Mutating a nanobody against a Vibrio DUF1330 protein

The starting design is a 126-residue nanobody (VHH) with no reliably predicted way of sitting on its target, a DUF1330 domain-containing protein from Vibrio. All structures and effects here come from computation, and none has been measured.

Target: MTTTYLYIQFKIEDKDAFREYAQRVPETMKIYGGKMIAFNKSPIALHGELSSEACVLQEWPSVNAAKQWQDSPEYAPLKKLRDEKAMSKVKIIPIPAMQ

Starting nanobody: QVQLVESGGGPVEAGGSLRLSCAASGRDARYYNLAWFRQAPGKEREFLSVLFPSDGSTSIADSVKGRFTMSRDPAKITVYLQMNGLKPEDTAVYYCAALPPYVDEDDDLLELAKDWGQGTQVTVSS

Modelled complex:
């Protein structure tokens, strides 16, 4: 098992729904060993052109742990809130830690 | 859950300076942005400043702009409030609070605060 980072990009669609989501999601991640480690609401490029939405970096003990969380009953109501109200254009990119 | 401990308050003469500290600890302490508020006797709690780790910028309330400066120690989860030119109306309990990292200066920051410290008393005499 290799520590895996999830790099996540998204557009915030509903500010109040996003706040509810963001307040509740860390506890659901904790159950599966995940944690939030970085957030940038409006990233800007140090080089090149980037039209970027908000982004998050999460840390997981493995990609499987992250998948278990995403499919978990604890996350399910937040996943619904995410997709139906809070966000759009969600992209989730796993990046394994270098050894 | 974030535990917050303020220190550095006390009595000070008008025109003087104080430096407050807030140390954060707990599992998710690095996730939250730390902010300063104060509550004067008989008044509602008032936002003073927040530091945004993404670019190191700060937002400072107009009432204290030019006199108060916020900073942090990046090696520790600790923020500071440097208060200069203190006036009797600055007398208050000063609080550190944990804000979600997605907040900005247009939000109602008092409403969004998750965890609070115990507060430290600042008393400015004439």
């Amino acid at each position: 098992m290799t520590t895996t980072y999830l790099y996540i990009q998204f557009k915030i669609e509903d500010k109040d729904a996003f706040r509810e989501y963001a307040q509740r999601v860390p506890e659901t991640m904790k159950i599966y060993g995940g944690k939030m480690i970085a957030f940038n609401k409006s990233p800007i490029a140090l080089h090149g052109e980037l039209s970027s939405e908000a982004c998050v970096l999460q840390e997981w003990p493995s990609v499987n742990a992250a998948k278990q969380w995403q499919d978990s009953p604890e996350y399910a109501p937040l996943k619904k809130l995410r997709d139906e109200k809070a966000m759009s254009k969600v992209k989730i990119i796993p990046i394994p830690a270098m050894q | 859950q974030v535990q917050l401990v303020e220190s550095g308050g006390g009595p000070v003469e008008a025109g003087g300076s104080l430096r407050l500290s807030c140390a954060a600890s707990g599992r998710d302490a690095r996730y939250y942005n730390l902010a300063w508020f104060r509550q004067a006797p008989g008044k509602e709690r008032e936002f003073l400043s927040v530091l945004f780790p993404s670019d190191g910028s700060t937002s400072i309330a107009d009432s204290v702009k030019g006199r108060f400066t916020m900073s942090r120690d990046p090696a520790k989860i600790t923020v500071y409030l440097q208060m200069n030119g203190l006036k009797p109306e600055d007398t208050a309990v000063y609080y550190c609070a944990a804000l979600p990292p997605y907040v900005d200066e247009d939000d109602d920051l008092l409403e969004l605060a998750k965890d609070w410290g115990q507060g430290t008393q600042v008393t400015v005499s004439s």

Numbering runs sequentially along each chain, without an antibody scheme. Every mutation is in the nanobody, and each trial is compared with the reference, the best design so far.

1. Asp104 to Glu, Asp107 to Glu and Leu112 to Arg all fall in CDR3, which has no assignable contacts. In the model, they appear to impair binding. Longer acids and an added positive charge leave the nanobody unplaced, so the start remains the reference.

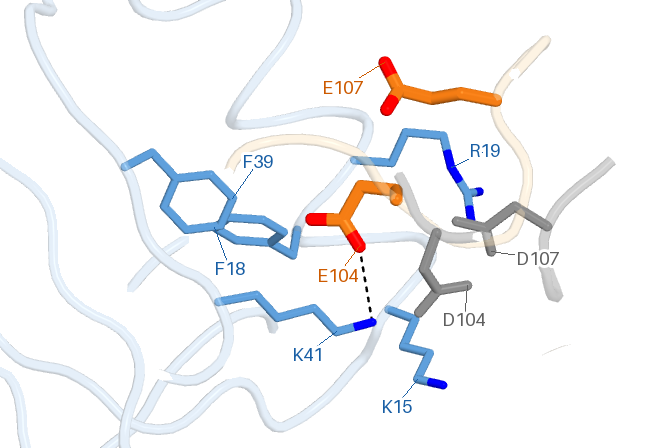
Asp104 to Glu and Asp107 to Glu near target Lys15, Arg19 and Lys41, with old side chains gray, new ones orange and target residues blue. The close-ups each come from a single predicted structure, whose polar contacts are dashed; only those that persist from model to model count as bonds in the text.

2. For Tyr102 to Ile, Leu112 to Thr and Lys114 to Tyr, again in CDR3 and without known partners, predicted binding is lower. No dependable interface emerges to explain why, and the mutations are dropped.

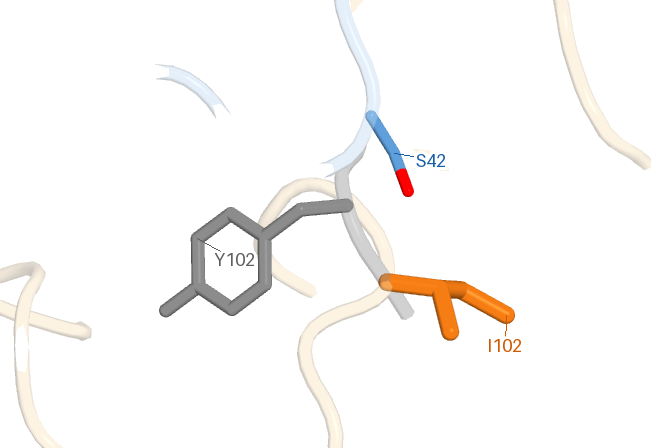
Tyr102 to Ile near target Ser42, with the old binder overlaid on the new pose.

3. Here is the prediction for Arg27 to Met in CDR1 with Asp104 to Tyr: binding is down. Two charges give way to greasier side chains, but the placement stays uncertain and neither is kept.

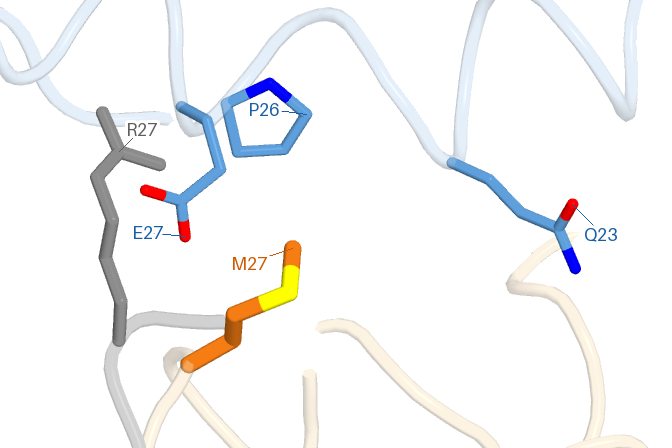
Arg27 to Met near target Gln23, Pro26 and Glu27, with the old binder overlaid.

4. Ser54 to Leu in CDR2, together with Asp104 to Gln, is predicted to weaken binding. There are no trustworthy contacts to interpret on either side, and the reference stands.

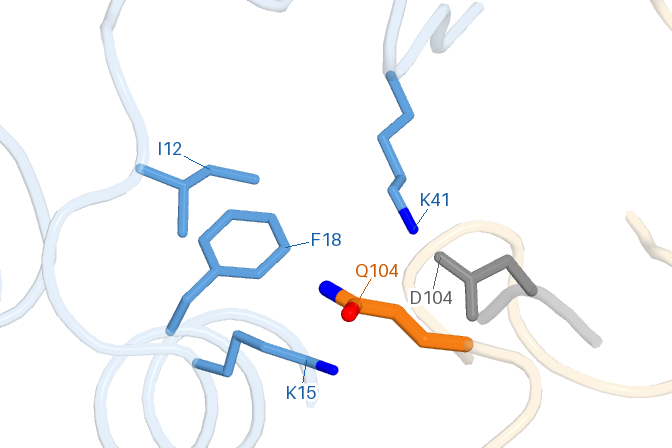
Asp104 to Gln near target Ile12, Lys15, Phe18 and Lys41.

5. This trial models Tyr31 to Pro in CDR1 and Tyr102 to Met, and the pair appears to impair binding. Both remove an aromatic ring, though without a settled pose the cause is unclear. The tyrosines stay.

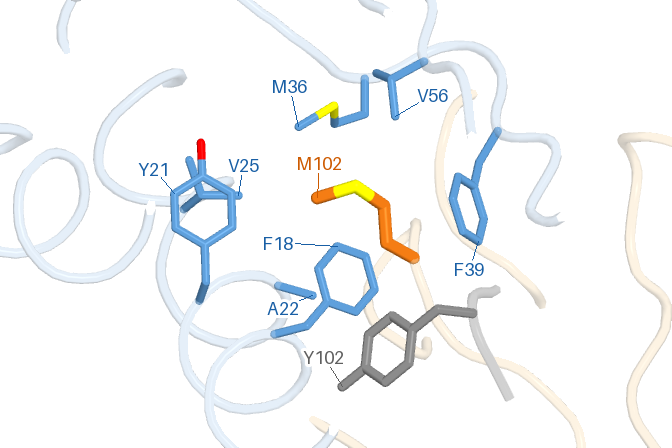
Tyr102 to Met near target Phe18, Ala22, Met36 and Phe39.

6. For Arg27 to Ser with Asp107 to Glu, computed binding is about steady. The nanobody still finds no definite site, and the reference is unchanged.

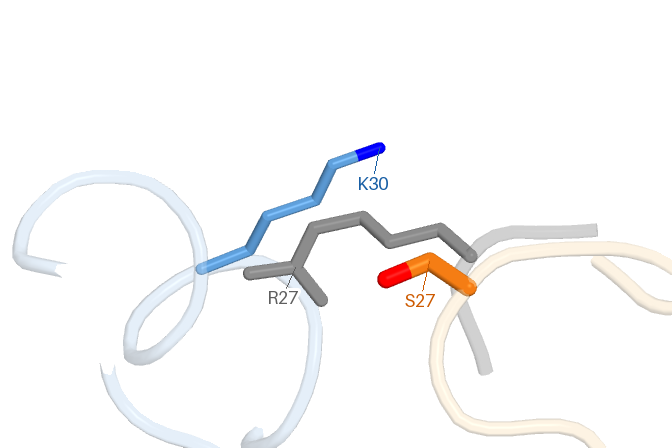
Arg27 to Ser near target Lys30, with the old binder overlaid.

7. The call for Tyr102 to Asn with Asp104 to Gln is that predicted binding is down. Amides replace a ring and an acid without resolving the placement, and both are discarded.

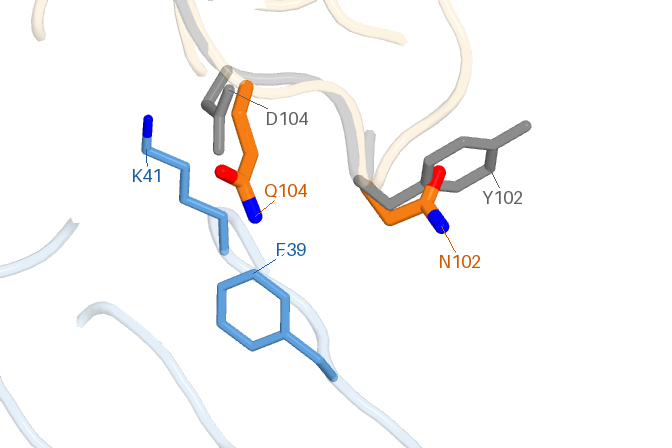
Tyr102 to Asn and Asp104 to Gln near target Phe39 and Lys41, with the old binder overlaid.

8. Pro101 to Asn, Leu112 to Val and Lys114 to Gly are predicted to impair binding. Losing a proline and adding a glycine could loosen CDR3, but there is no firm structure to check that against. None carries forward.

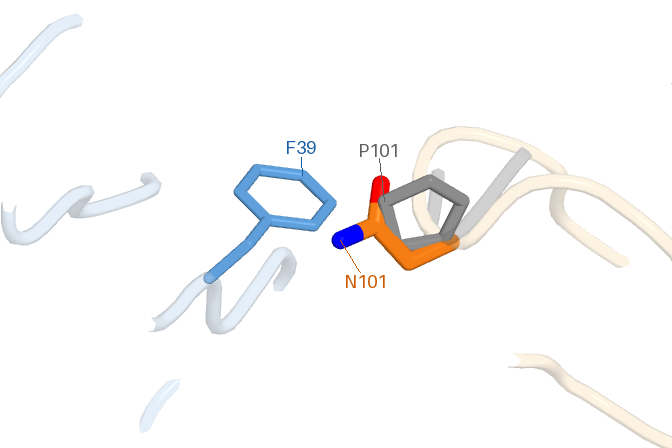
Pro101 to Asn near target Phe39.

9. Modeled next are Ser54 to Pro, Asp104 to Ser and Asp107 to Glu, which appear to reduce binding. The pose remains too uncertain to say why, so the start is still the reference.

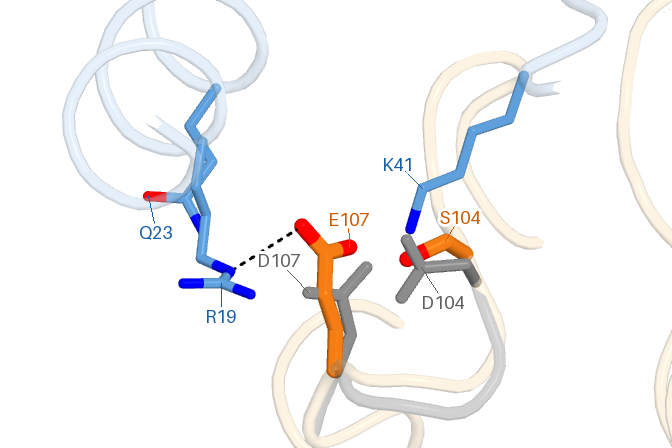
Asp104 to Ser and Asp107 to Glu near target Arg19, Gln23 and Lys41, with the old binder overlaid.

10. For Arg27 to Asn and Asp28 to Asn, CDR1 neighbors with no established contacts, predicted binding is higher. The nanobody now takes a definite position against a target helix. Asn27 lies against target Glu27 and hydrogen bonds to it, while Asn28 rests on target Pro26. Neutral amides may suit this partly nonpolar patch better than charges, though the pair can't be separated. This becomes the reference.

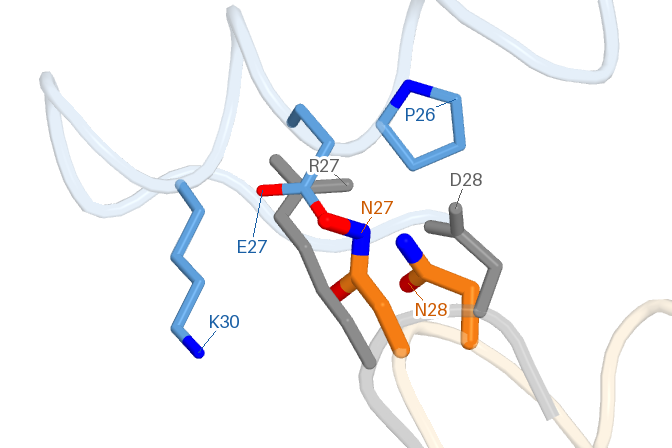
Arg27 to Asn and Asp28 to Asn near target Pro26, Glu27 and Lys30, with the old binder overlaid.

11. Tyr31 to Trp changes a ring touching target Ala22, Pro26 and Met36, and Pro101 to Val changes a residue touching target Ala22. The prediction: binding is up. Trp31 keeps the tyrosine's partners, reaches target Phe39 and hydrogen bonds to the Ala22 backbone, while Val101 contacts Phe39 instead of Ala22. The larger indole plausibly covers more of the hydrophobic surface between helix and strand. Both mutations carry forward.

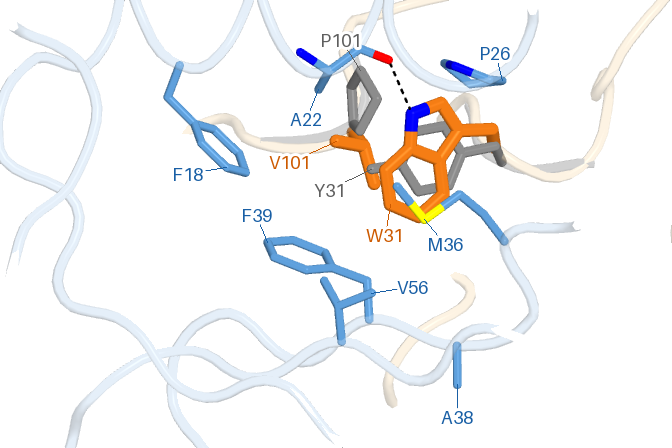
Tyr31 to Trp and Pro101 to Val near target Ala22, Pro26, Met36 and Phe39.

12. Asn27 to Phe gives up the hydrogen bond to target Glu27, Asp55 to Ser alters a CDR2 residue with no consistent contact, and Val101 to Pro restores the original residue beside target Phe39. Together they are predicted to improve binding. Phe27 lies against target Pro26, Lys30 and Lys35, whose aliphatic carbons probably suit a ring. Nanobody Asn28 gains contact with target Lys35 and Met36, including a hydrogen bond to the Met36 backbone. Pro101 touches target Ala22 and Phe39, and Ser55 stays clear. All three enter the reference.

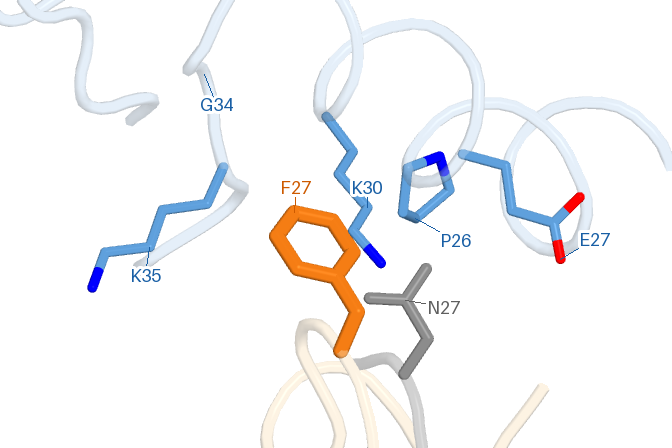
Asn27 to Phe near target Pro26, Lys30 and Lys35.

13. Phe27 to Gln and Asn28 to Met replace the residues gripping target Pro26, Lys30, Lys35 and Met36, while Lys114 to Phe replaces one touching target Gln23. In the model, they appear to impair binding severely. No reliable pose survives. Methionine can't reproduce asparagine's side-chain hydrogen bonding and glutamine lacks the ring, so a weakened CDR1 anchor is plausible, but Phe114 may contribute. The reference holds.

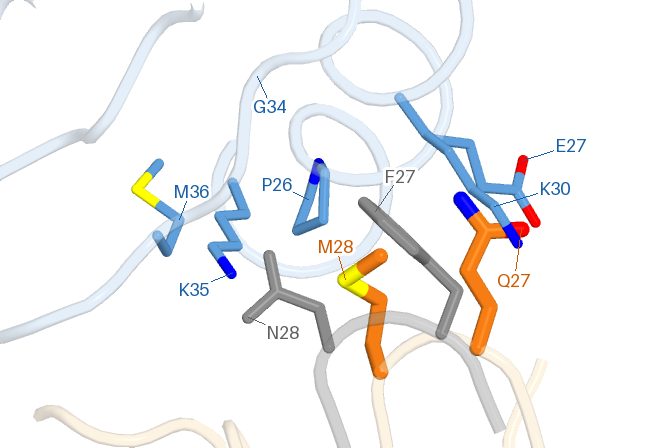
Phe27 to Gln and Asn28 to Met near target Pro26, Lys30, Lys35 and Met36.

14. Trp31 to Tyr shrinks the ring spanning target Ala22, Pro26, Met36 and Phe39. Tyr102 to Arg removes one that touches target Ile12, Lys15, Phe18, Phe39 and Lys41 and makes a backbone hydrogen bond with target Arg19. Predicted binding is far lower, and the placement becomes uncertain. Tyr31 allowed a pose in trial 10, so suspicion falls on Arg102, which would bring positive charge to a hydrophobic site rimmed by basic residues. Neither is kept.

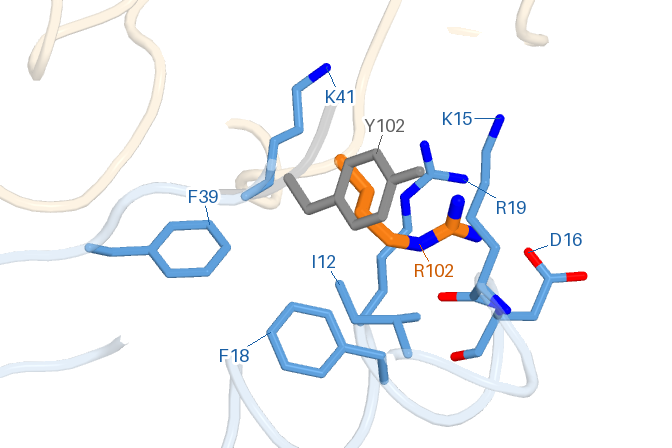
Tyr102 to Arg near target Lys15, Phe18, Arg19 and Lys41, with the variant overlaid on the earlier pose.

15. Tyr102 to Trp enlarges that same ring, and Leu112 to Phe enlarges a side chain resting on target Arg19. The computed verdict: binding is sharply down. Phe112 still touches Arg19. Trp102 keeps target Phe18 and Phe39 but shifts toward Arg19, Ala22 and Gln23, losing Ile12, Lys15, Lys41 and the backbone hydrogen bond. In CDR1, Phe27 and Asn28 leave target Pro26 and Asn28 stops packing against target Met36, although Trp31 gains target Ala38. The indole may be too bulky for the tyrosine's slot, tilting the nanobody. Both mutations are dropped.

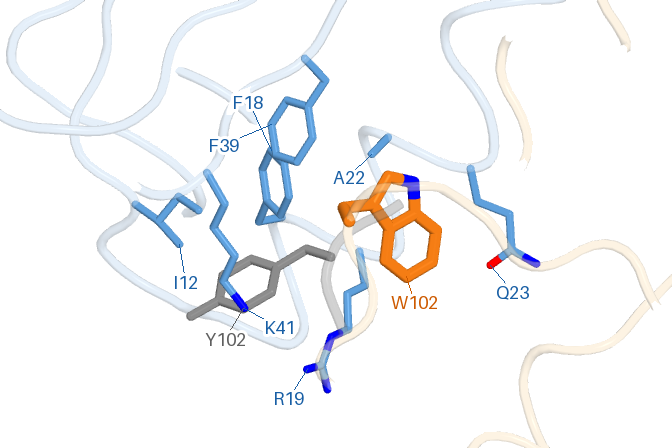
Tyr102 to Trp near target Phe18, Arg19, Ala22, Gln23 and Phe39.

16. Phe27 to Tyr adds a hydroxyl beside target Pro26, Lys30 and Lys35, and Asp107 to Gly removes salt bridges to target Lys15 and Arg19. The pair is predicted to impair binding greatly, and the nanobody loses its defined position. Deleting an acid that faces a basic patch seems the likelier cause, though the hydroxyl isn't cleared. The reference stays.

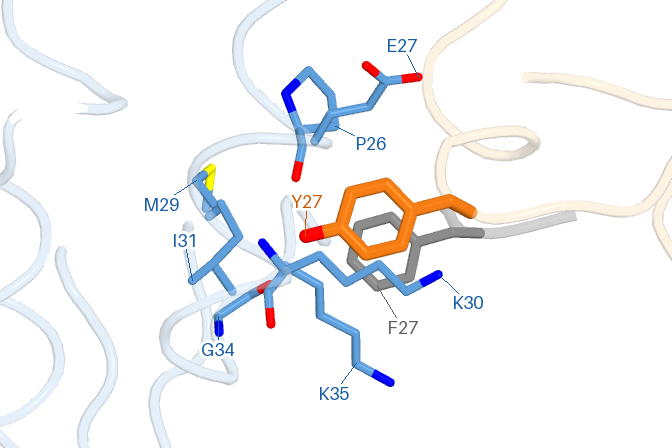
Phe27 to Tyr near target Pro26, Lys30 and Lys35, with the variant overlaid on the earlier pose.

17. Asn33 to Thr in CDR1 and Pro53 to Val in CDR2 change residues with no lasting target contact. As modeled, they appear to enhance binding. Thr33 stays off the target, Val53 only grazes target Phe39, and nanobody Ser54 now meets target Phe39 and Lys41. Meanwhile Asn28 loses target Pro26, and Tyr32 loses its hydrogen bond to the target Gln23 backbone. These mixed contacts don't clearly explain the gain, which may reflect the loops resettling. Both are carried forward.

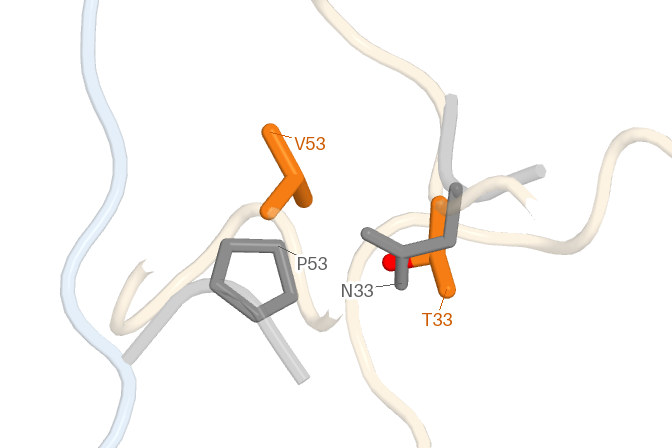
Asn33 to Thr and Pro53 to Val, with no target residue close enough to draw.

18. Ser54 to Thr alters a contact with target Phe39 and Lys41, Leu99 to Thr a CDR3 residue without a regular partner, and Pro100 to Gln a contact with target Arg19. Predicted binding is higher. Gln100 runs along target Arg19, Ala22 and Gln23, making a backbone hydrogen bond with Gln23. Thr99 brushes Gln23, and Thr54 keeps only Phe39. Nanobody Tyr32 regains its bond to Gln23 and packs there, Asn28 recovers target Pro26, and Pro101 leaves target Ala22. Fuller coverage of the helix is the likely benefit, and all three join the reference.

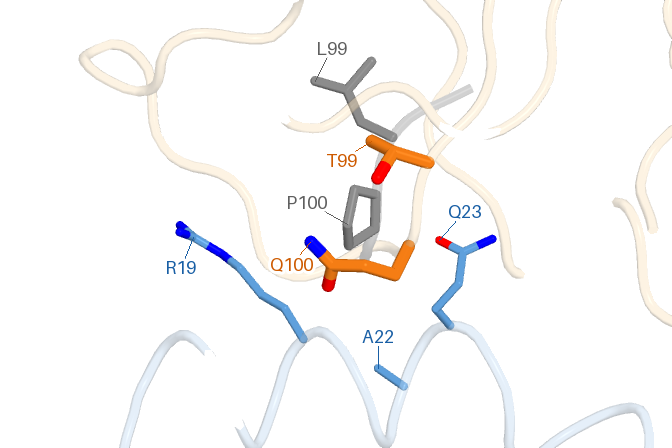
Leu99 to Thr and Pro100 to Gln near target Arg19, Ala22 and Gln23.

19. Tyr32 to Asn replaces the ring that lies on target Gln23 and hydrogen bonds to its backbone, and Asp107 to Glu lengthens the acid paired with target Arg19. The prediction: binding is far down, with no dependable pose left. Asparagine may be too short to reach, and glutamate may misplace the charge despite conserving it. Neither is kept.

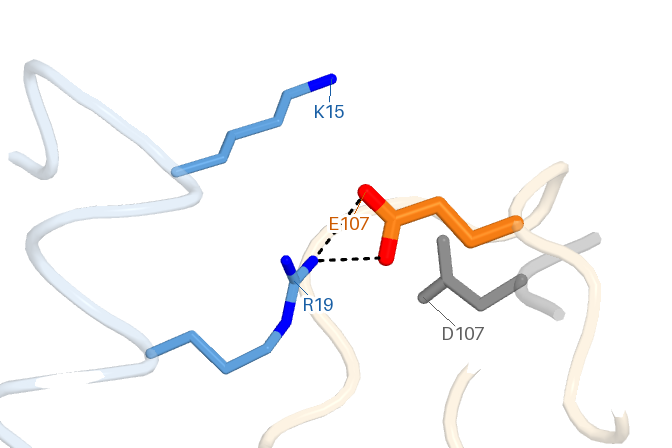
Asp107 to Glu near target Lys15 and Arg19.

The best design overall comes from trial 18, with a confidently modeled interface and far better predicted binding than the start. It carries Arg27 to Phe, Asp28 to Asn, Tyr31 to Trp, Asn33 to Thr, Pro53 to Val, Ser54 to Thr, Asp55 to Ser, Leu99 to Thr and Pro100 to Gln.

Final nanobody: QVQLVESGGGPVEAGGSLRLSCAASGFNARWYTLAWFRQAPGKEREFLSVLFVTSGSTSIADSVKGRFTMSRDPAKITVYLQMNGLKPEDTAVYYCAATQPYVDEDDDLLELAKDWGQGTQVTVSS

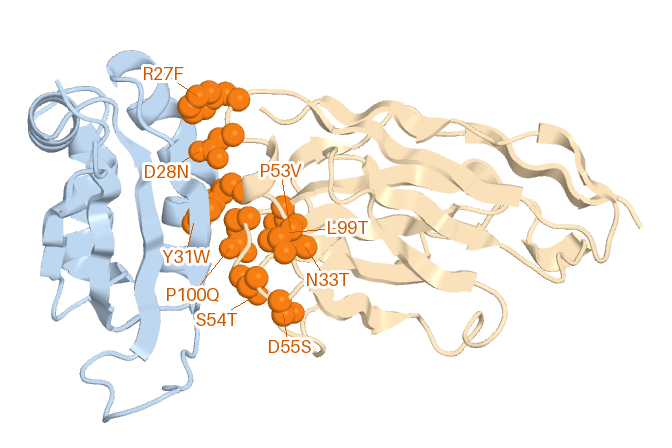
The final complex, with the target pale blue, the binder pale orange and side chains that differ from the start as orange spheres.

The predictions favor covering the target's helical face from Lys15 to Lys30 and the strand residues beside it. In CDR1, that means Phe27 against target Pro26, Lys30 and Lys35, a small amide at 28 by the Met36 backbone, and a large aromatic at 31 bridging Ala22 and Phe39. Nanobody Tyr32, Gln100 and Lys114 gather around target Gln23, while Thr54 and Pro101 meet target Phe39. In CDR3, the models favor a tyrosine-sized ring at 102 against target Ile12, Phe18 and Phe39. They also favor acids facing the basic rim, with Asp104 pairing with target Lys15 and Lys41, and Asp107 with target Arg19.

The predictions argue against extra bulk or positive charge at nanobody position 102, replacing Phe27, Asn28 or Tyr32, and removing or lengthening Asp107. Since every trial combines mutations, these preferences for individual positions remain inferences.